The target is an XkdN-like protein, or possibly one domain of it. Its site combines helical surfaces, a short stretch of strand and a loop near the C-terminus.

Target sequence: MDMKSFLKQNVRKPEEEKVIATKRVLKENGEPEEWIIKAITNTTDDRLRKNNTKTVNRGKGVYVPELDTTAYLKDLVVNSVVYPDLENKEAQDSWNVMGAGQLLDCLLLPGEYNALVEKVQKINGWDISLPDLVDEAKN

The starting design is a helical minibinder of 78 residues: QFSRRFRRFLLRVYLAFKKLGYPYKDFLNVRFNLMMEVRDAGLEDSDDVSDETYLKYFKRYQKRLKKKYRKVYRRLRR

A model of the two together, with the target as the first chain:
């Protein structure tokens, strides 16, 4: 079997998805800004897992890694957002915050953040939609 | 793709969270953690996994959160 299908030029690029994360941030024309999200790479995911995992002693000298799921998911959102640039210094300064995660907290209401988390989970392959779950239960 | 048995277990989790009045964001975090546990264990597409295994993953998660979801866990037990 040849490897043509695995060459970079013959593999589909991950799609970017446009989402309206909040109706509070508007374009000049008065329409809500469209955020752009994209799946992260495996290399990025390895870094995010490492950065949000702590080693916990479970007794008898057994040490087990434990992921901080909430912190990981916030990092996943930050790294999945292509636009706006959450690292933008001018934006962070205008909100008197330091860092993309804090800027995100300023831009989004809790419900808006939760909706974005769900969409980011979906694009990164962490999705089982509720309608599908209901349909599966009927079988 | 996640197995039918896992998806049905996750529906039970969703319905338990909803009935007990927990925020939807709590379910999203639980869903992510359970999906990751199953995928990391190589059990994503296996129909051989018992509900006891899934329940053990849930028990571990809620204990990490100082038994925050103990009522959900009790409801999910056989």
């Amino acid at each position: 079997m040849d490897m043509k299908s695995f060459l970079k030029q013959n593999v589909r690029k991950p799609e970017e998805e446009k989402v309206i994360a909040t109706k509070r941030v508007l374009k000049e024309n008065g329409e809500p800004e469209e955020w752009i999200i994209k799946a992260i790479t495996n290399t990025t995911d390895d870094r995010l897992r490492k950065n949000n995992t702590k080693t916990v002693n479970r007794g008898k000298g057994v040490y087990v890694p434990e992921l901080d799921t909430t912190a990981y998911l916030k990092d996943l959102v930050v790294n999945s957002v292509v636009y706006p640039d959450l690292e933008n210094k001018e934006a962070q300064d205008s909100w008197n915050v330091m860092g993309a995660g804090q800027l995100l907290d300023c831009l989004l209401l809790p419900g808006e953040y939760n909706a974005l988390v769900e969409k980011v989970q979906k694009i990164n392959g962490w999705d089982i939609s509720l309608p599908d779950l209901v349909d599966e239960a009927k079988n | 793709q996640f197995s039918r048995r896992f998806r049905r277990f996750l529906l039970r989790v969703y319905l338990a969270f909803k009935k007990l009045g927990y925020p939807y964001k709590d379910f999203l975090n639980v869903r992510f953690n359970l999906m990751m546990e199953v995928r990391d264990a190589g059990l994503e597409d296996s129909d051989d996994v018992s509900d006891e295994t899934y329940l053990k993953y849930f028990k571990r998660y809620q204990k990490r959160l100082k038994k925050k979801y103990r009522k959900v866990y009790r409801r999910l037990r056989r």

All structures and binding effects here come from computation, and none is an experimental measurement. Each design mutates the best binder so far, called the reference, and is compared with it.

## Design 1

Binder Met35, in helix 2, lies against target Trp126, Asp127 and Ile128. What does p.Met35Phe do?

Prediction: Computed binding goes down sharply, and the binder cannot be placed reliably. A rigid ring probably fits this loop less well than flexible methionine.

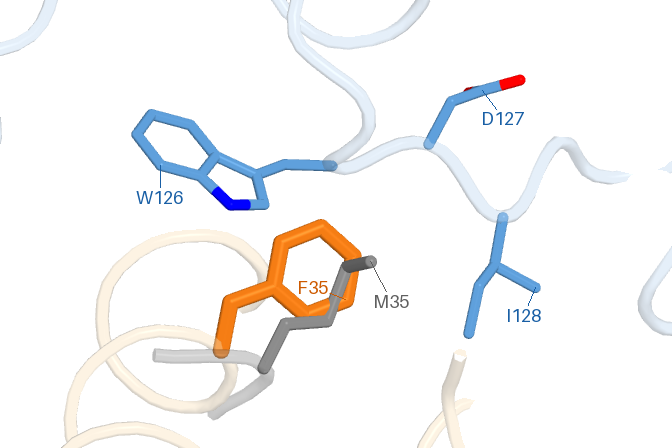
The site of p.Met35Phe, with the old side chain gray, the new one orange, and target Trp126, Asp127 and Ile128 blue. The close-ups each come from a single predicted structure, whose polar contacts are dashed; the text counts only contacts that most of the models share.

## Design 2

Binder Met36, in helix 2, touches target Arg49, Leu67 and Trp126. How does p.Met36Trp fare?

Prediction: It ranks far lower. Tryptophan keeps those partners and contacts appear elsewhere, but binder Asp40 loses its salt bridge to target Arg49. The bulky ring may disturb that pairing.

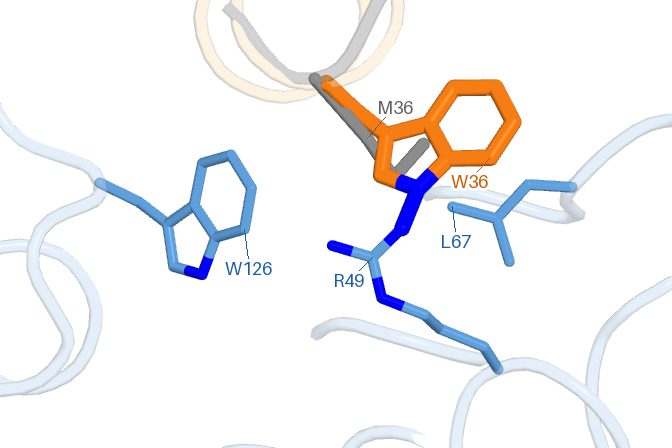
Mutation p.Met36Trp beside target Arg49, Leu67 and Trp126.

## Design 3

Binder Asn33, in helix 2, hydrogen-bonds to target Thr69. What follows from p.Asn33Glu?

Prediction: Computed binding goes far down. The hydrogen bond survives, but neighboring contacts shift: binder Lys25 leaves target Asn114, and binder Met36 leaves target Arg49. A longer, charged side chain may be hard to accommodate here.

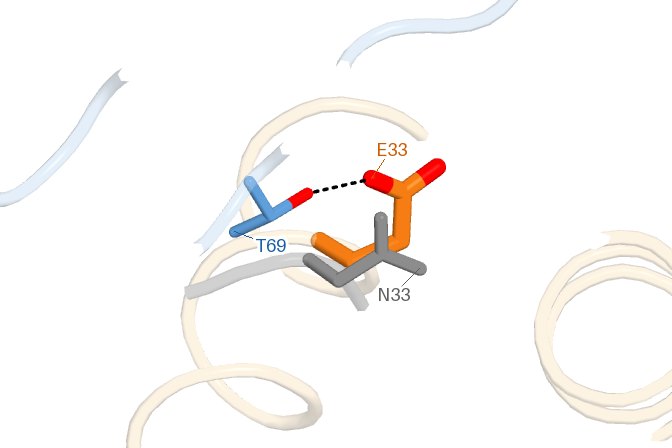
Mutation p.Asn33Glu beside target Thr69.

## Design 4

Binder Phe32, in helix 2, nestles among target Thr69, Tyr72, Leu73 and Trp126. What is the effect of p.Phe32Glu?

Prediction: The design ranks far lower, with no dependable binding arrangement. Burying a carboxylate in this largely hydrophobic patch is probably costly, as is losing the ring.

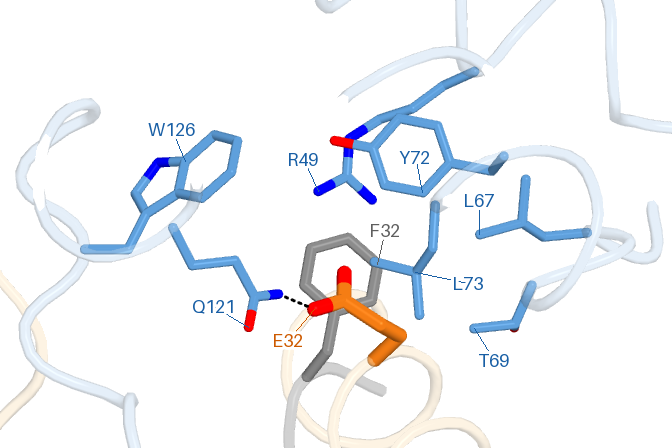
Mutation p.Phe32Glu amid target residues including Thr69, Tyr72, Leu73 and Trp126.

## Design 5

In helix 2, binder Tyr24 hydrogen-bonds to target Glu118 and touches Leu130, while binder Asn29 grazes target Thr69, Thr70 and Leu73. What happens with p.Tyr24His and p.Asn29Arg?

Prediction: Computed binding goes down. Both new side chains only brush the target, and binder Arg39 loses its hydrogen bond to target Gly125. Histidine may be too short to replace tyrosine's bond, though either mutation could be responsible.

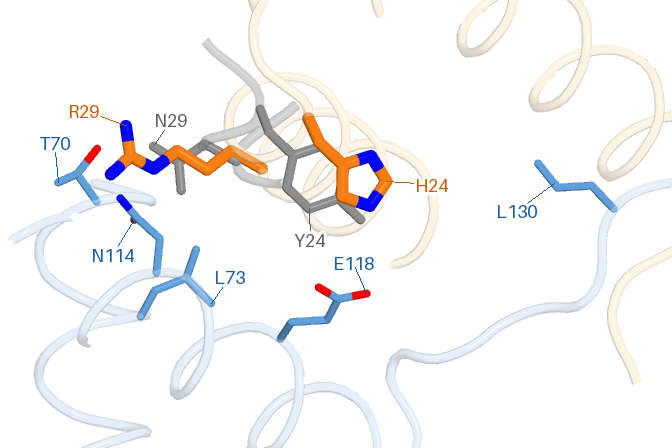
Mutations p.Tyr24His and p.Asn29Arg with target Thr70, Leu73, Asn114, Glu118 and Leu130.

## Design 6

Binder Arg39, in helix 2, hydrogen-bonds to the backbone of target Gly125 and rests on Trp126. Binder Arg64, in helix 3, touches target Glu66. How do p.Arg39Glu and p.Arg64Val fare?

Prediction: The pair ranks far lower, and its placement is uncertain. Glutamate cannot donate the backbone hydrogen bond, and valine removes a positive charge beside an acid. Either loss could matter.

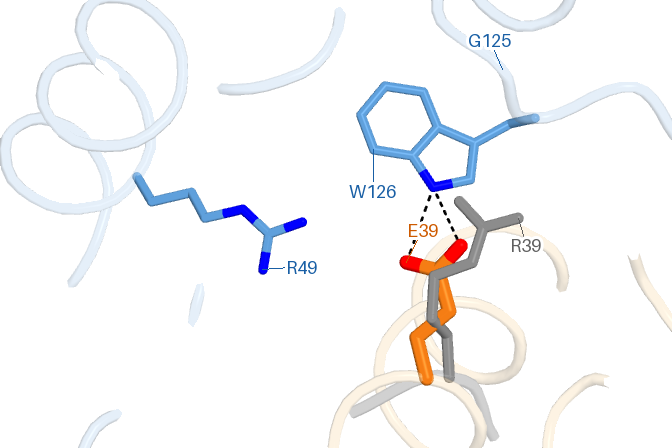
Mutation p.Arg39Glu near target Arg49, Gly125 and Trp126.

## Design 7

Binder Arg39 engages target Gly125 and Trp126, while binder Tyr61, in helix 3, skims target Thr69. What comes of p.Arg39Leu with p.Tyr61Phe?

Prediction: Computed binding goes down steeply, leaving no trustworthy model of the contacts. Both mutations remove hydrogen-bonding groups, which may explain the drop, but their effects cannot be separated.

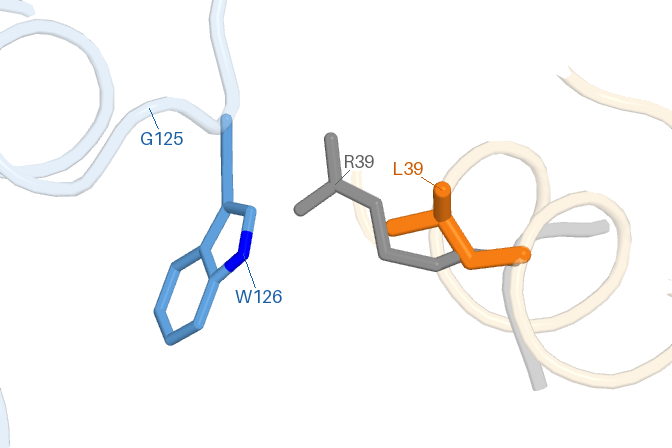
Mutation p.Arg39Leu near target Gly125 and Trp126.

## Design 8

In helix 1, binder Arg8 lightly contacts target Glu136 and Asn139, and binder Leu10 rests on target Ile128. What do p.Arg8Tyr and p.Leu10Gln do?

Prediction: The design ranks higher and becomes the reference, carrying both mutations forward. Tyr8 lies against target Pro131, and Gln10 still meets target Ile128. Aromatic rings often pair well with proline, a plausible source of the gain, although neither mutation is tested alone.

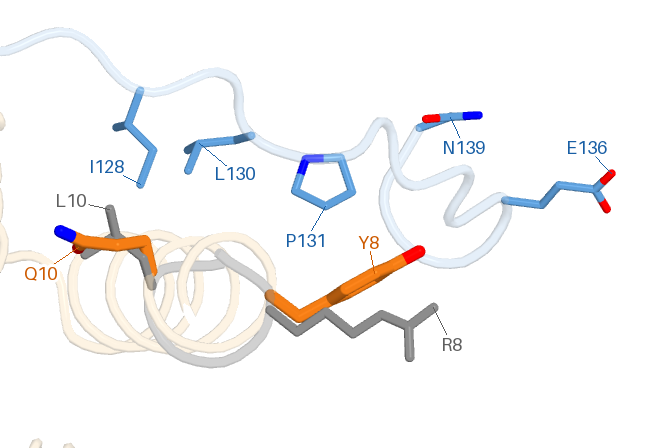
Mutations p.Arg8Tyr and p.Leu10Gln with target Ile128, Leu130, Pro131, Glu136 and Asn139.

## Design 9

Binder Met36 now touches target Arg49, Leu67, Tyr72 and Trp126. How does p.Met36Tyr compare?

Prediction: It ranks far lower. Tyrosine retains only target Arg49 and Leu67, and the salt bridge from binder Asp40 disappears, as it does with tryptophan. This space seems to suit a slender, flexible chain better than a ring.

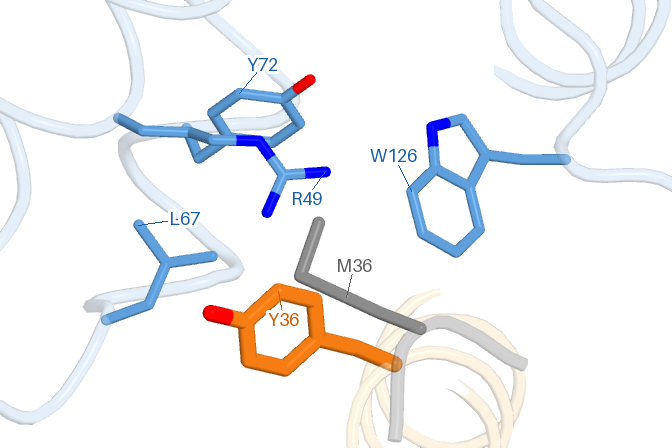
Mutation p.Met36Tyr among target Arg49, Leu67, Tyr72 and Trp126.

## Design 10

Binder Arg31, in helix 2, hydrogen-bonds to target Gln121 and touches Ile128. Binder Arg39 meets target Gly125 and Trp126. What results from p.Arg31Val with p.Arg39Glu?

Prediction: Computed binding goes far down, and no reliable complex emerges. Losing both arginines probably weakens hydrogen bonding and attraction to this acidic region, but the share of each is unknown.

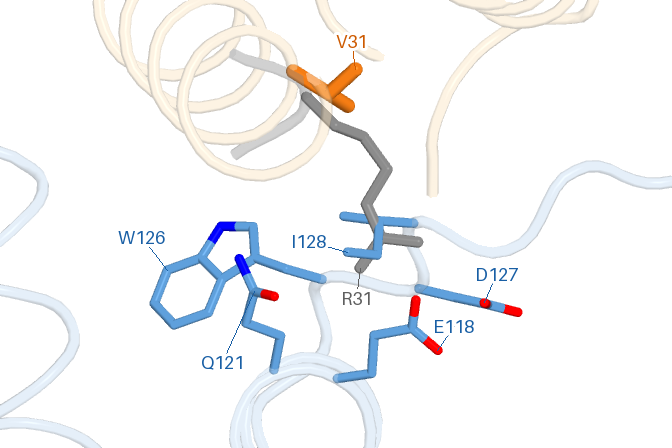
Mutation p.Arg31Val with target Glu118, Gln121, Trp126, Asp127 and Ile128.

## Design 11

In the reference, binder Asn29 hydrogen-bonds to target Thr70. What does p.Asn29Tyr change?

Prediction: Computed binding goes up, and this design becomes the reference. Tyr29 lies across target Thr70 and Leu73 and hydrogen-bonds to Asn114. Binder Leu28 gains contact with target Val117 and Gln121, although binder Arg31 leaves target Ile128. Tyrosine appears to bridge two target helices, offering a ring for packing and a hydroxyl for bonding.

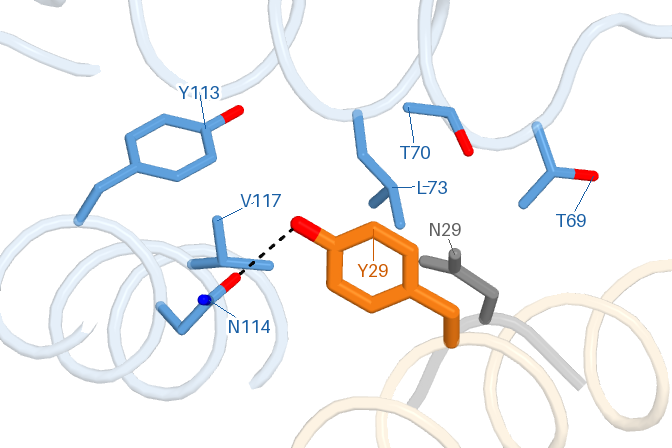
Mutation p.Asn29Tyr amid target residues including Thr70, Leu73 and Asn114.

## Design 12

Binder Leu28, in helix 2, fits against target Val117, Glu118 and Gln121, and its backbone hydrogen-bonds to that glutamine. Where does p.Leu28Tyr rank?

Prediction: Far lower, with no well-defined position on the target. Tyrosine is probably too large for this close approach between helices.

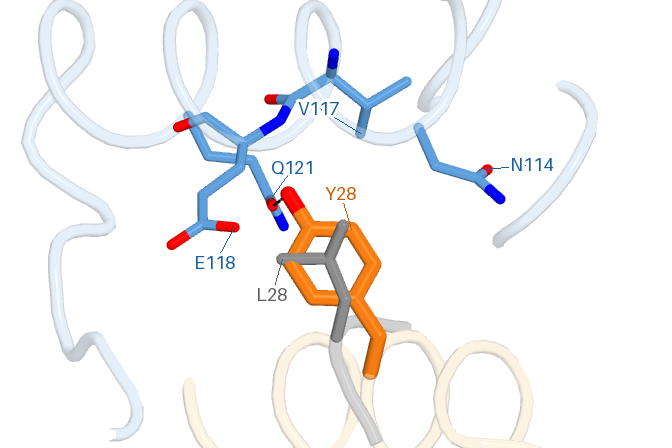
Mutation p.Leu28Tyr facing target Asn114, Val117, Glu118 and Gln121.

## Design 13

Binder Tyr29 contacts target Thr70, Leu73 and Asn114, and binder Phe32 contacts target Thr69, Tyr72, Leu73, Gln121 and Trp126. What follows from p.Tyr29Leu with p.Phe32Glu?

Prediction: Computed binding goes down sharply, and the new contacts cannot be assigned. Glu32 alone causes a large drop in design 4 and may suffice here, so the effect of Leu29 remains unclear.

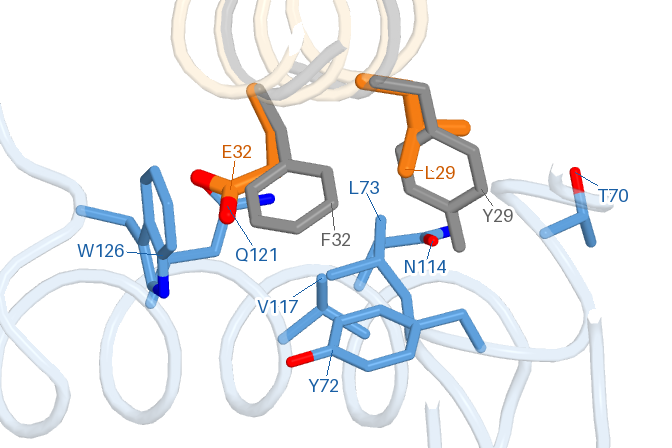
Mutations p.Tyr29Leu and p.Phe32Glu, overlaid on the earlier design's pose, with target residues including Tyr72, Leu73, Asn114 and Trp126.

## Design 14

Binder Tyr8 rests against target Pro131 and Glu136, and binder Arg64 against target Glu66. How do p.Tyr8Arg and p.Arg64Lys fare?

Prediction: The design ranks far lower. Arg8 only grazes target Pro131, while Lys64 stays on target Glu66. Lost ring packing may contribute, but the contacts do not explain so large a drop, and lysine may share the blame.

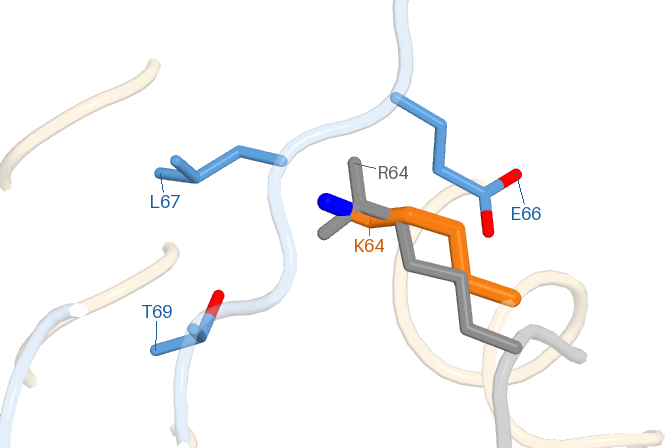
Mutation p.Arg64Lys near target Glu66, Leu67 and Thr69.

## Design 15

Binder Tyr8 meets target Pro131 and Glu136, and binder Gln10 meets target Ile128. What happens when p.Tyr8Arg and p.Gln10Leu restore the starting residues?

Prediction: Computed binding goes down. Leu10 reaches target Ile128 and Leu130, but Arg8 makes only glancing contact. Among other shifts, binder Arg31 loses a salt bridge to target Asp127, and binder Leu28 its backbone bond to target Gln121. As in design 8, the Tyr8 and Gln10 pair is favored, perhaps for its ring packing.

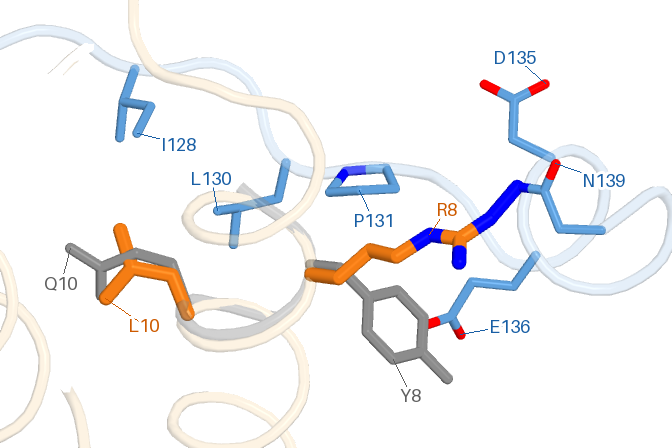
Mutations p.Tyr8Arg and p.Gln10Leu with target residues including Ile128, Leu130, Pro131 and Glu136.

## Design 16

Binder Leu15, in helix 1, just reaches target Leu133, and binder Lys25, in helix 2, leans on target Asn114. What is the effect of p.Leu15Met with p.Lys25Glu?

Prediction: The pair ranks lower. Met15 settles against target Leu133 and Glu25 stays on target Asn114, but binder Arg31 loses its salt bridge to target Asp127. Added negative charge facing an acidic target helix may be unfavorable, though neither mutation is isolated.

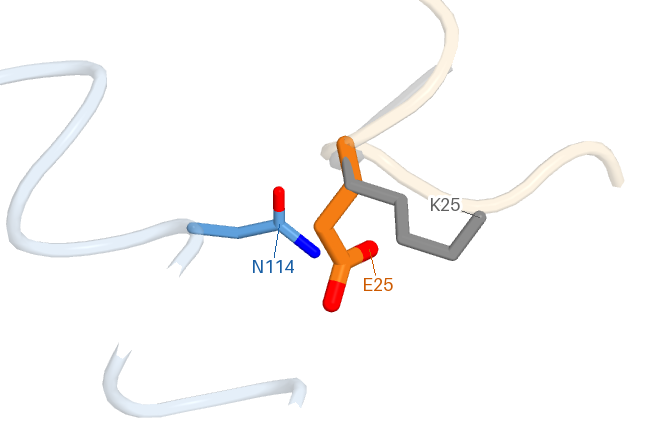
Mutation p.Lys25Glu beside target Asn114.

## Design 17

Binder Tyr61 has only marginal contact with target Thr69. What does p.Tyr61Asn do?

Prediction: Computed binding goes far down. Asn61 has no lasting target contact, and binder Arg64 shifts from target Glu66 to Leu67 and Thr69. Direct contacts explain little, so the tyrosine may instead help position helix 3 within the binder.

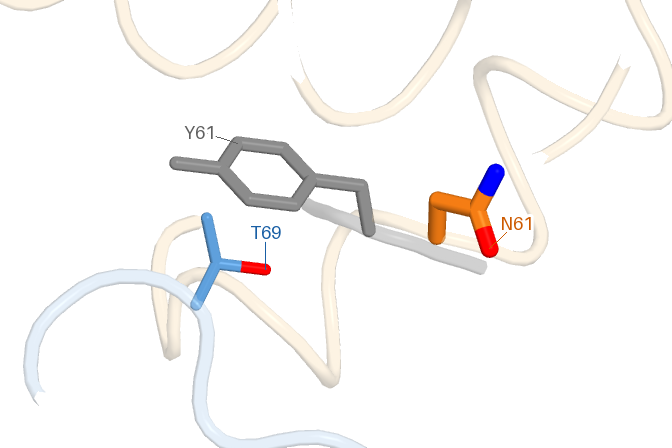
Mutation p.Tyr61Asn with target Thr69.

## What the target wants

Design 11 is the best overall. It carries p.Arg8Tyr, p.Leu10Gln and p.Asn29Tyr, ranks far higher than the start, and has a confidently predicted interface.

Final sequence: QFSRRFRYFQLRVYLAFKKLGYPYKDFLYVRFNLMMEVRDAGLEDSDDVSDETYLKYFKRYQKRLKKKYRKVYRRLRR

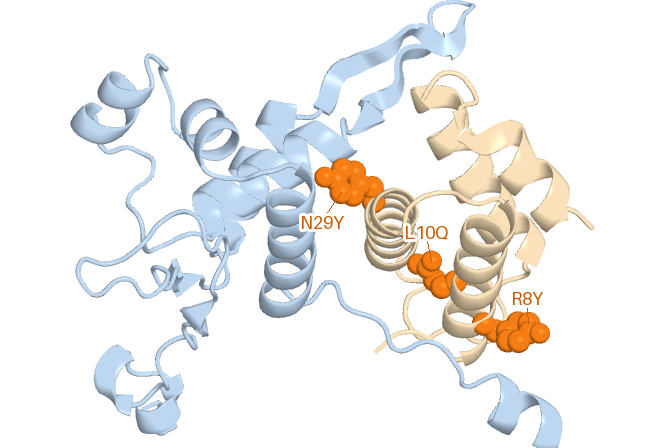
The final complex, with the target pale blue, the binder pale orange, and side chains that differ from the start as orange spheres.

The predictions favor a hydrophobic face on binder helix 2. Phe32 supplies a ring for the patch around target Tyr72, Leu73 and Trp126, flanked on the binder by compact Leu28 and flexible Met35 and Met36. Binder Tyr29 extends this face and hydrogen-bonds to target Asn114. On helix 1, Tyr8 and Gln10 are favored as a pair, meeting target Pro131 and Ile128.

The favored polar rim pairs binder Tyr24 with target Glu118, binder Arg31 with target Gln121 and Asp127, binder Asn33 with target Thr69, binder Arg39 with the backbone of target Gly125, and binder Asp40 with target Arg49. Support for most of these comes from modelled contacts or paired mutations, so their individual weight is uncertain.

The predictions disfavor the aromatic replacements tried at binder positions 28, 35 and 36, glutamate at 32 or 33, and combinations that remove Arg39. They also favor keeping binder Tyr61, even though it hardly meets the target.